Target, a bacterial DUF192 domain-containing protein: MILRNSRTGAALAVRVERASTVLGRTRGLLGRSGLPQGEALLLEPCASIHTLFMRFPIDAVFLSRELLVVRAISALRPWRATRFHRGAAMAVELPEGTLARTGTREGDLLELEV

Starting design, a 77-residue minibinder: GLDFDFAFFKNSEEIKQYFNSLLKRFKDYLKKNSGKKNKKIIRKRKRILIRFLRKLISYMPRKDKKKYKKKIKELEA

The site is mostly loops. It includes target residues Pro45 to Met54, a stretch around Leu29 and Leu30, and the aromatics Trp79 and Phe84, with Leu43 and Glu93 on strands. The binder meets it with an N-terminal loop and two helices. All structures here, and all calls on whether binding rises, falls or holds, are computed rather than measured.

The first candidate changes binder loop residues Leu2 to Gly and Asp3 to Pro. Leu2 grazes target Ser48, and Asp3 rests on target Phe84. With these in place, predicted binding rises sharply. The binder repositions: Gly2 makes backbone hydrogen bonds to target His50 and Glu93, and Phe4 pairs its backbone with target Ser48. Glycine may allow a close approach while proline stiffens the loop, though their effects can't be separated. Both are carried forward.

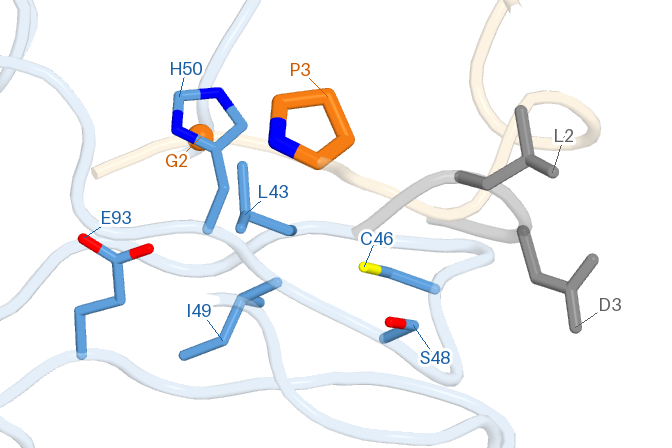
Leu2 to Gly and Asp3 to Pro near target Ser48, His50 and Glu93, with the old binder overlaid on the new pose (old side chains gray, new orange, target blue). Dashes in these pictures mark polar contacts in a single prediction; only those that persist from model to model count as bonds in the text.

Next come Ser21 to Asn and Tyr29 to Phe in the first helix, where the old residues brush target Leu30 and Phe53, respectively. Modelled binding stays about level. Both replacements remain peripheral, which probably explains the indifference, and neither is kept.

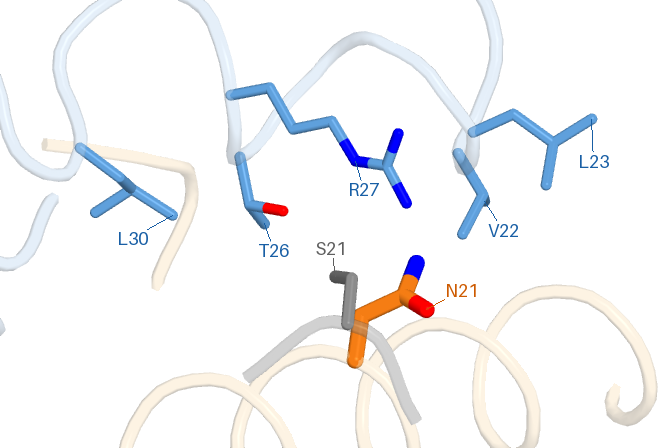
Ser21 to Asn near target Val22, Thr26 and Leu30.

Gly2 to Ser and Phe4 to Trp alter the residues whose backbones pair with target His50 and Ser48. The predicted interaction is much weaker than that of the best design so far. Both pairings survive, but Ser2 bonds to target Thr26 and loses Glu93, while Trp4 adds contact with His50. The extra bulk may distort the loop's fit.

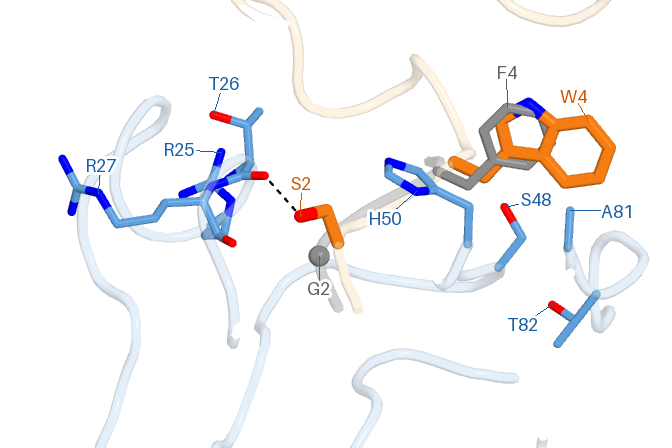
Gly2 to Ser and Phe4 to Trp near target Thr26, Ser48 and His50.

Pro3 to Thr replaces a residue lightly touching target Leu43 and its neighbors, and Phe26 to His replaces a ring packed against target Phe53 and Trp79. The modelled association seems to deteriorate badly. The binder shifts, Thr3 bonds to target Arg25, and His26 loses Trp79. A looser loop or a more polar ring could be responsible.

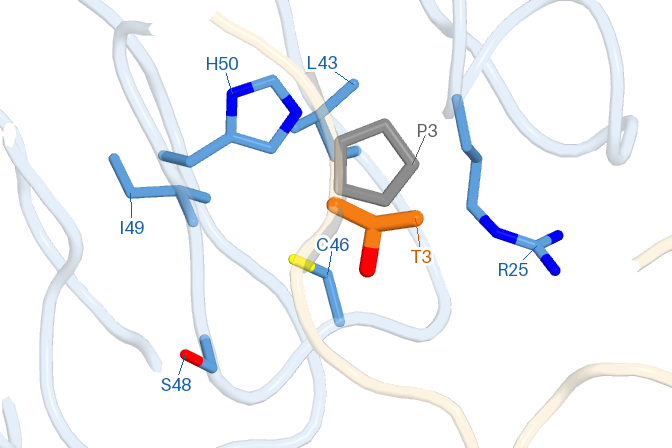
Pro3 to Thr near target Arg25, Leu43 and Cys46.

Another candidate pairs Phe8 to Tyr with Phe52 to His. Phe8 lies on target Ala19, Leu43 and Glu44, and Phe52, in the second helix, on target His50 and Leu52. Predicted binding falls. Tyr8 trades Ala19 and Glu44 for target Arg25, and His52 loses His50. Both spots may prefer a nonpolar ring.

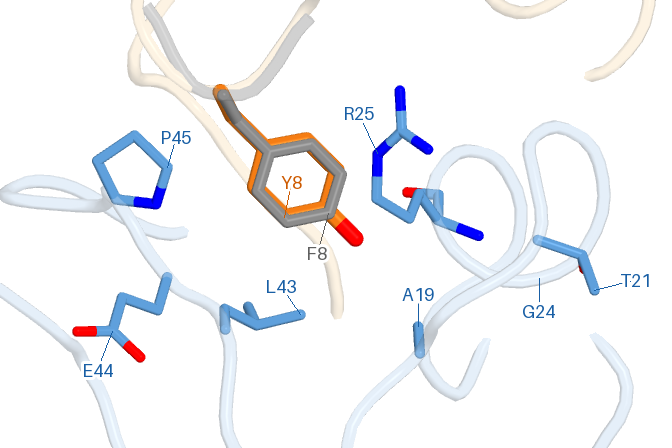
Phe8 to Tyr near target Ala19, Arg25 and Leu43.

Phe4 to Ala removes a ring touching target Ser48, Ile49 and Ala81, while Ser34 to Lys changes a loop residue with no stable target contact. Given this pair, computed binding rises. Ala4 gives up Ala81 but retains the other contacts and the backbone bond to Ser48, and Lys34 makes no lasting contact. A smaller side chain may help the loop settle, although neither mutation is tested alone. This becomes the best design so far.

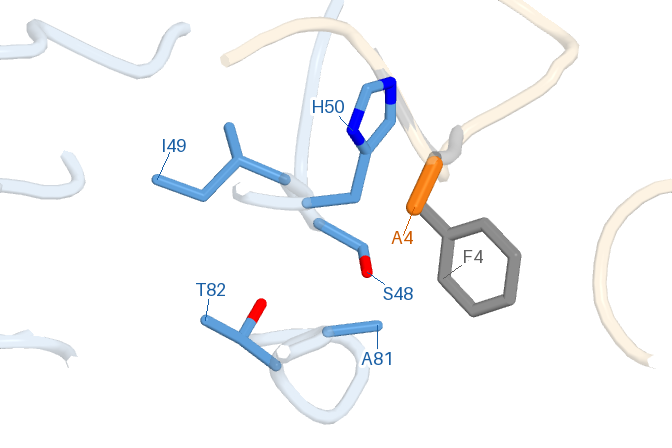
Phe4 to Ala near target Ser48, Ile49 and Ala81.

On that background come Glu14 to Gln and Arg45 to Asp. Glu14 hydrogen-bonds to target Thr21, and Arg45 lies against target Trp79. The predicted interaction is weaker than that of the best design so far. The binder moves, and Gln14 exchanges its bond for packing on target Val22. Asp45 still touches Trp79, but a carboxylate likely suits an aromatic face less than arginine does.

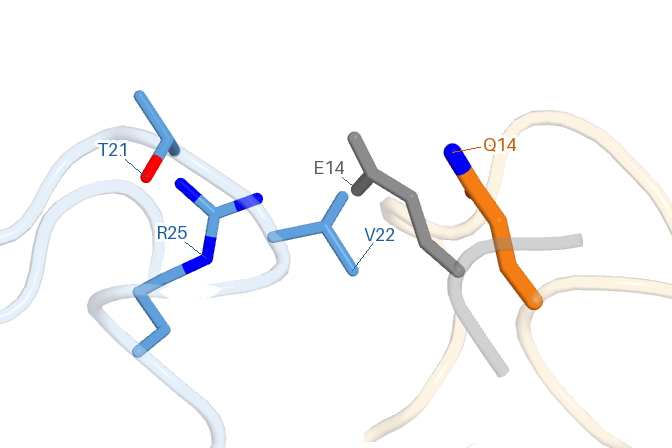
Glu14 to Gln near target Thr21 and Val22.

Now take Asp5 to Gln and Arg25 to Ser. Asp5 packs on target Cys46 to Ser48 and Phe84, hydrogen-bonding to the Ala47 and Ser48 backbone. Binder Arg25 bonds to the backbone of target Leu30 and packs on Phe53. The modelled association seems to worsen greatly. Gln5 keeps only Phe84, and Ser25 only Phe53. Losing polar anchors at both places plausibly lets the binder slide.

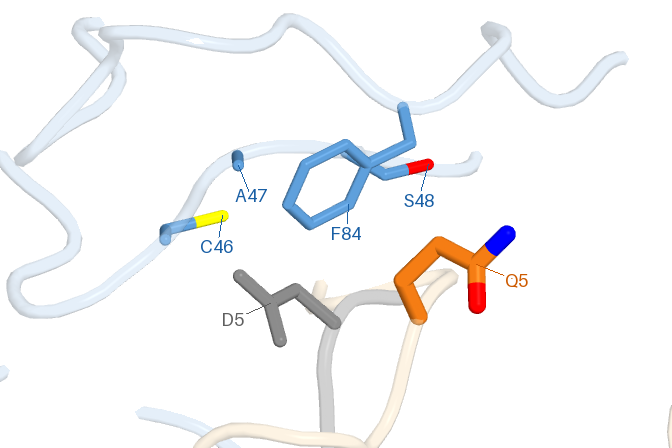
Asp5 to Gln near target Ala47, Ser48 and Phe84.

Arg45 to Ala and Phe52 to Trp change the second helix where it meets target Trp79, His50 and Leu52. With these in place, predicted binding falls steeply. Those contacts persist and Trp52 adds target Ala81, but the binder shifts, breaking the Gly2 bond to target Glu93 and the Asp5 pairing with target Ser48. The larger ring may displace the loop, or alanine may cover Trp79 poorly.

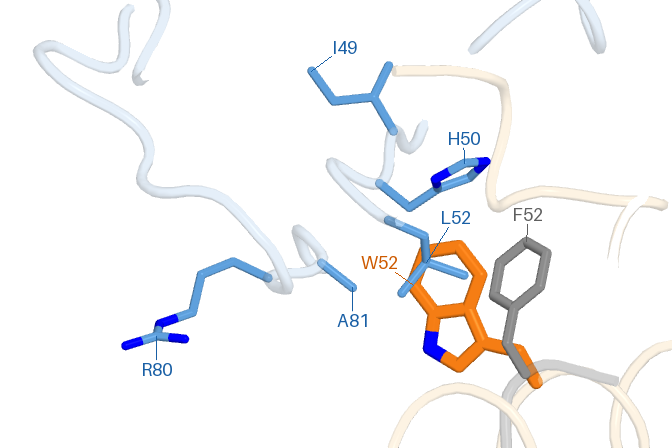
Phe52 to Trp near target His50, Leu52 and Ala81.

Asp5 to Tyr and Phe8 to Met replace the anchor on target Ala47 and Ser48 and the ring on target Ala19, Leu43 and Glu44. Computed binding drops a long way. Tyr5 holds only target Phe84, while Met8 moves to target Pro45, Cys46 and Arg25. Neither appears to reproduce the original fit.

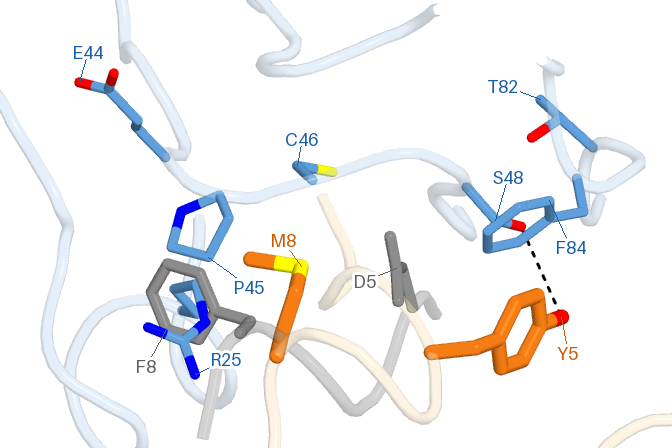
Asp5 to Tyr and Phe8 to Met near target Pro45, Cys46 and Phe84.

Phe8 to Val swaps that same ring, alongside Ser21 to Trp at a position skimming target Thr26 and Leu30. The predicted interaction is weaker than that of the best design so far. Trp21 gains packing on target Thr26, Arg27 and Leu30, but Val8 packs only on target Pro45. Valine is probably too short to fill the ring's place.

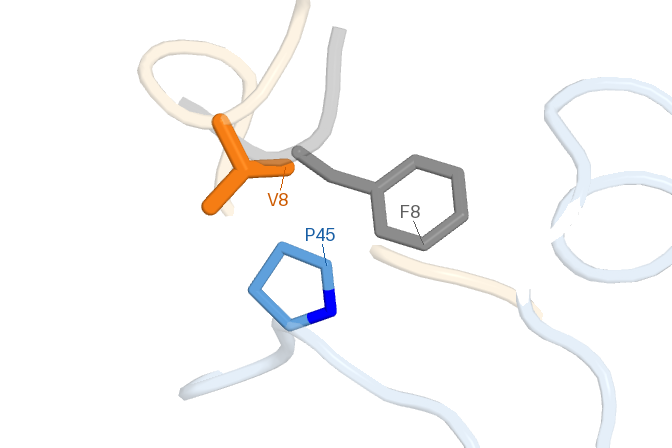
Phe8 to Val near target Pro45, with the old binder overlaid on the new pose.

Ala4 to Val and Phe26 to Leu change residues on target Ser48 and Ile49, and on target Phe53 and Trp79, respectively. The modelled association seems to suffer heavily. Val4 adds target His50, but neighboring Asp5 loses Ser48, and Leu26 loses Trp79 and hardly reaches Phe53. Crowding in the loop and lost aromatic packing could both contribute.

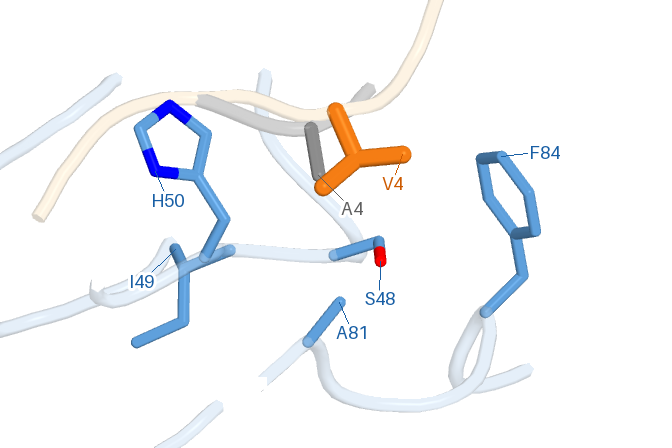
Ala4 to Val near target Ser48, Ile49 and His50.

The next candidate carries Leu22 to Arg and Arg45 to Leu, whose old side chains sit on target Leu30 and Trp79, respectively. Predicted binding falls sharply. The binder shifts, and although Leu45 keeps Trp79, Arg22 leaves Leu30 and only grazes target Phe53. A charge is likely unwelcome on this greasy patch.

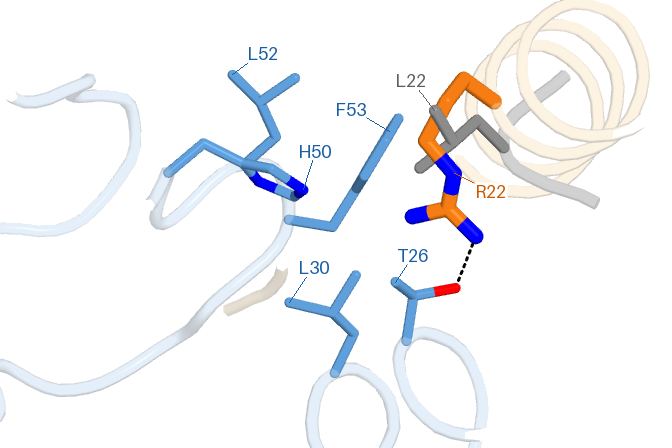
Leu22 to Arg near target Leu30 and Phe53.

Asp5 to Gly and Arg45 to Ser trim the side chains on target Ala47 and Ser48 and on target Trp79. Given these, expected binding drops greatly. Ser45 still meets Trp79, but Gly5 loses its hydrogen bonds and only brushes Ser48. As with glutamine and tyrosine, this suggests that aspartate's short, polar side chain helps seat the loop.

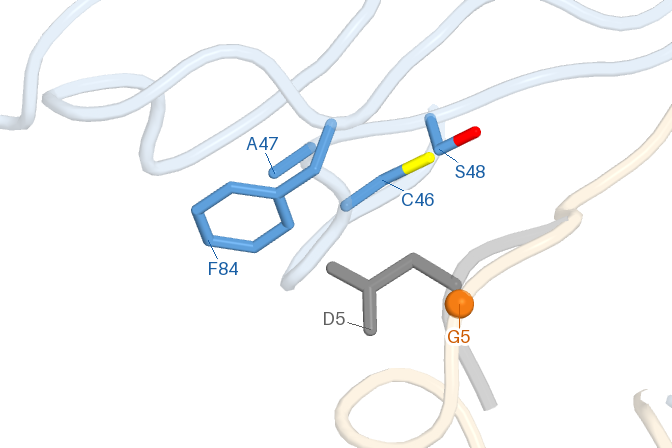
Asp5 to Gly near target Ala47, Ser48 and Phe84.

Gly1 to Ile comes with Tyr18 to Thr. Gly1 lightly touches several target residues, including Leu29, His50 and Glu93, while Tyr18 packs on Leu29 and hydrogen-bonds to His50. The predicted interaction is far weaker than that of the best design so far. Ile1 finds no stable contact, Gly2 loses both its bonds, and Thr18 turns to target Thr26. Isoleucine may not fit, and threonine is probably too short to reach His50.

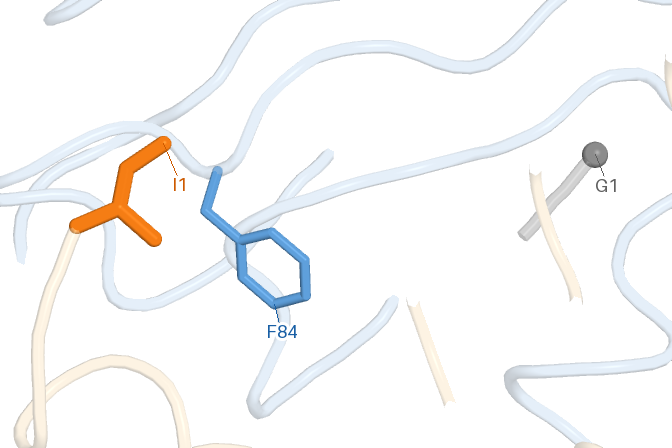
Gly1 to Ile near target Phe84, with the old binder overlaid on the new pose.

Gly1 to Trp and Asp5 to Tyr alter that enclosed terminus and the anchor on target Ala47 and Ser48. The modelled association seems to deteriorate severely. Trp1 relocates to target Ala81 and Thr82, Tyr5 makes only glancing contacts, and Gly2 again loses its bonds. The rings appear too large for the loop's previous path.

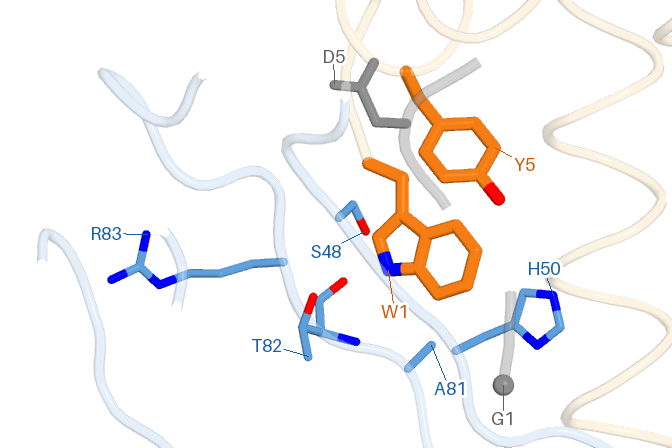
Gly1 to Trp and Asp5 to Tyr near target His50, Ala81 and Thr82, with the old binder overlaid on the new pose.

Gly1 to Lys and Gly2 to Gln replace both glycines tucked against target His50 and Glu93. With these in place, predicted binding falls a long way. Neither new residue holds a contact, and Ala4 loses target Ser48, suggesting that long side chains push the terminus out.

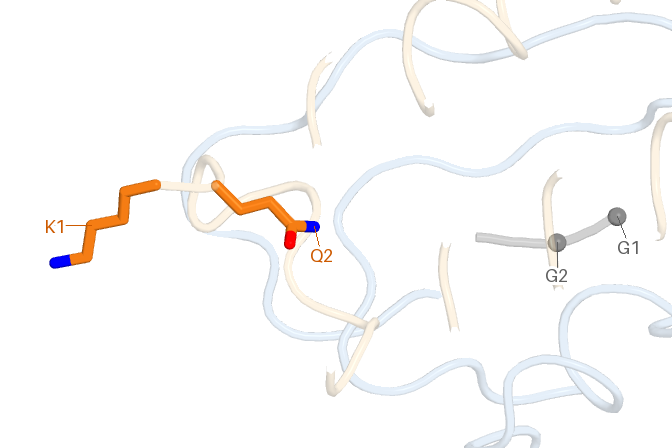
Gly1 to Lys and Gly2 to Gln, with the old binder overlaid on the new pose and no target residue close enough to draw.

The overall best carries Leu2 to Gly, Asp3 to Pro, Phe4 to Ala and Ser34 to Lys. It is predicted to bind far better than the start, with a confidently modelled interface.

Final design: GGPADFAFFKNSEEIKQYFNSLLKRFKDYLKKNKGKKNKKIIRKRKRILIRFLRKLISYMPRKDKKKYKKKIKELEA

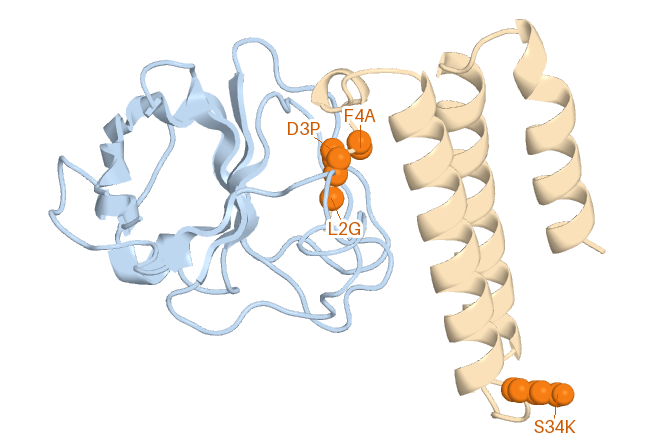
The final complex, with the target pale blue, the binder pale orange and the changed side chains as orange spheres.

Since every candidate combines mutations, preferences at single positions are inferences. The predictions favor a compact N-terminal loop that binds through its backbone: glycines at binder positions 1 and 2 by target His50 and Glu93, Pro3 on target Leu29, Ala4 against target Ser48, and Asp5 bonding to target Ala47 and Ser48.

Around it, they favor nonpolar binder side chains on nonpolar patches: Phe8 on target Leu43, Leu22 on target Leu30, Phe26 on target Phe53 and Trp79, and Phe52 on target His50 and Leu52. Binder Glu14, Tyr18 and Arg25 add hydrogen bonds to target Thr21, His50 and Leu30, respectively, and binder Arg45 covers target Trp79. They disfavor bulk at the N-terminus, replacing Asp5, charge at position 22, and smaller or more polar substitutes for those phenylalanines, even when the swap picks up new contacts elsewhere.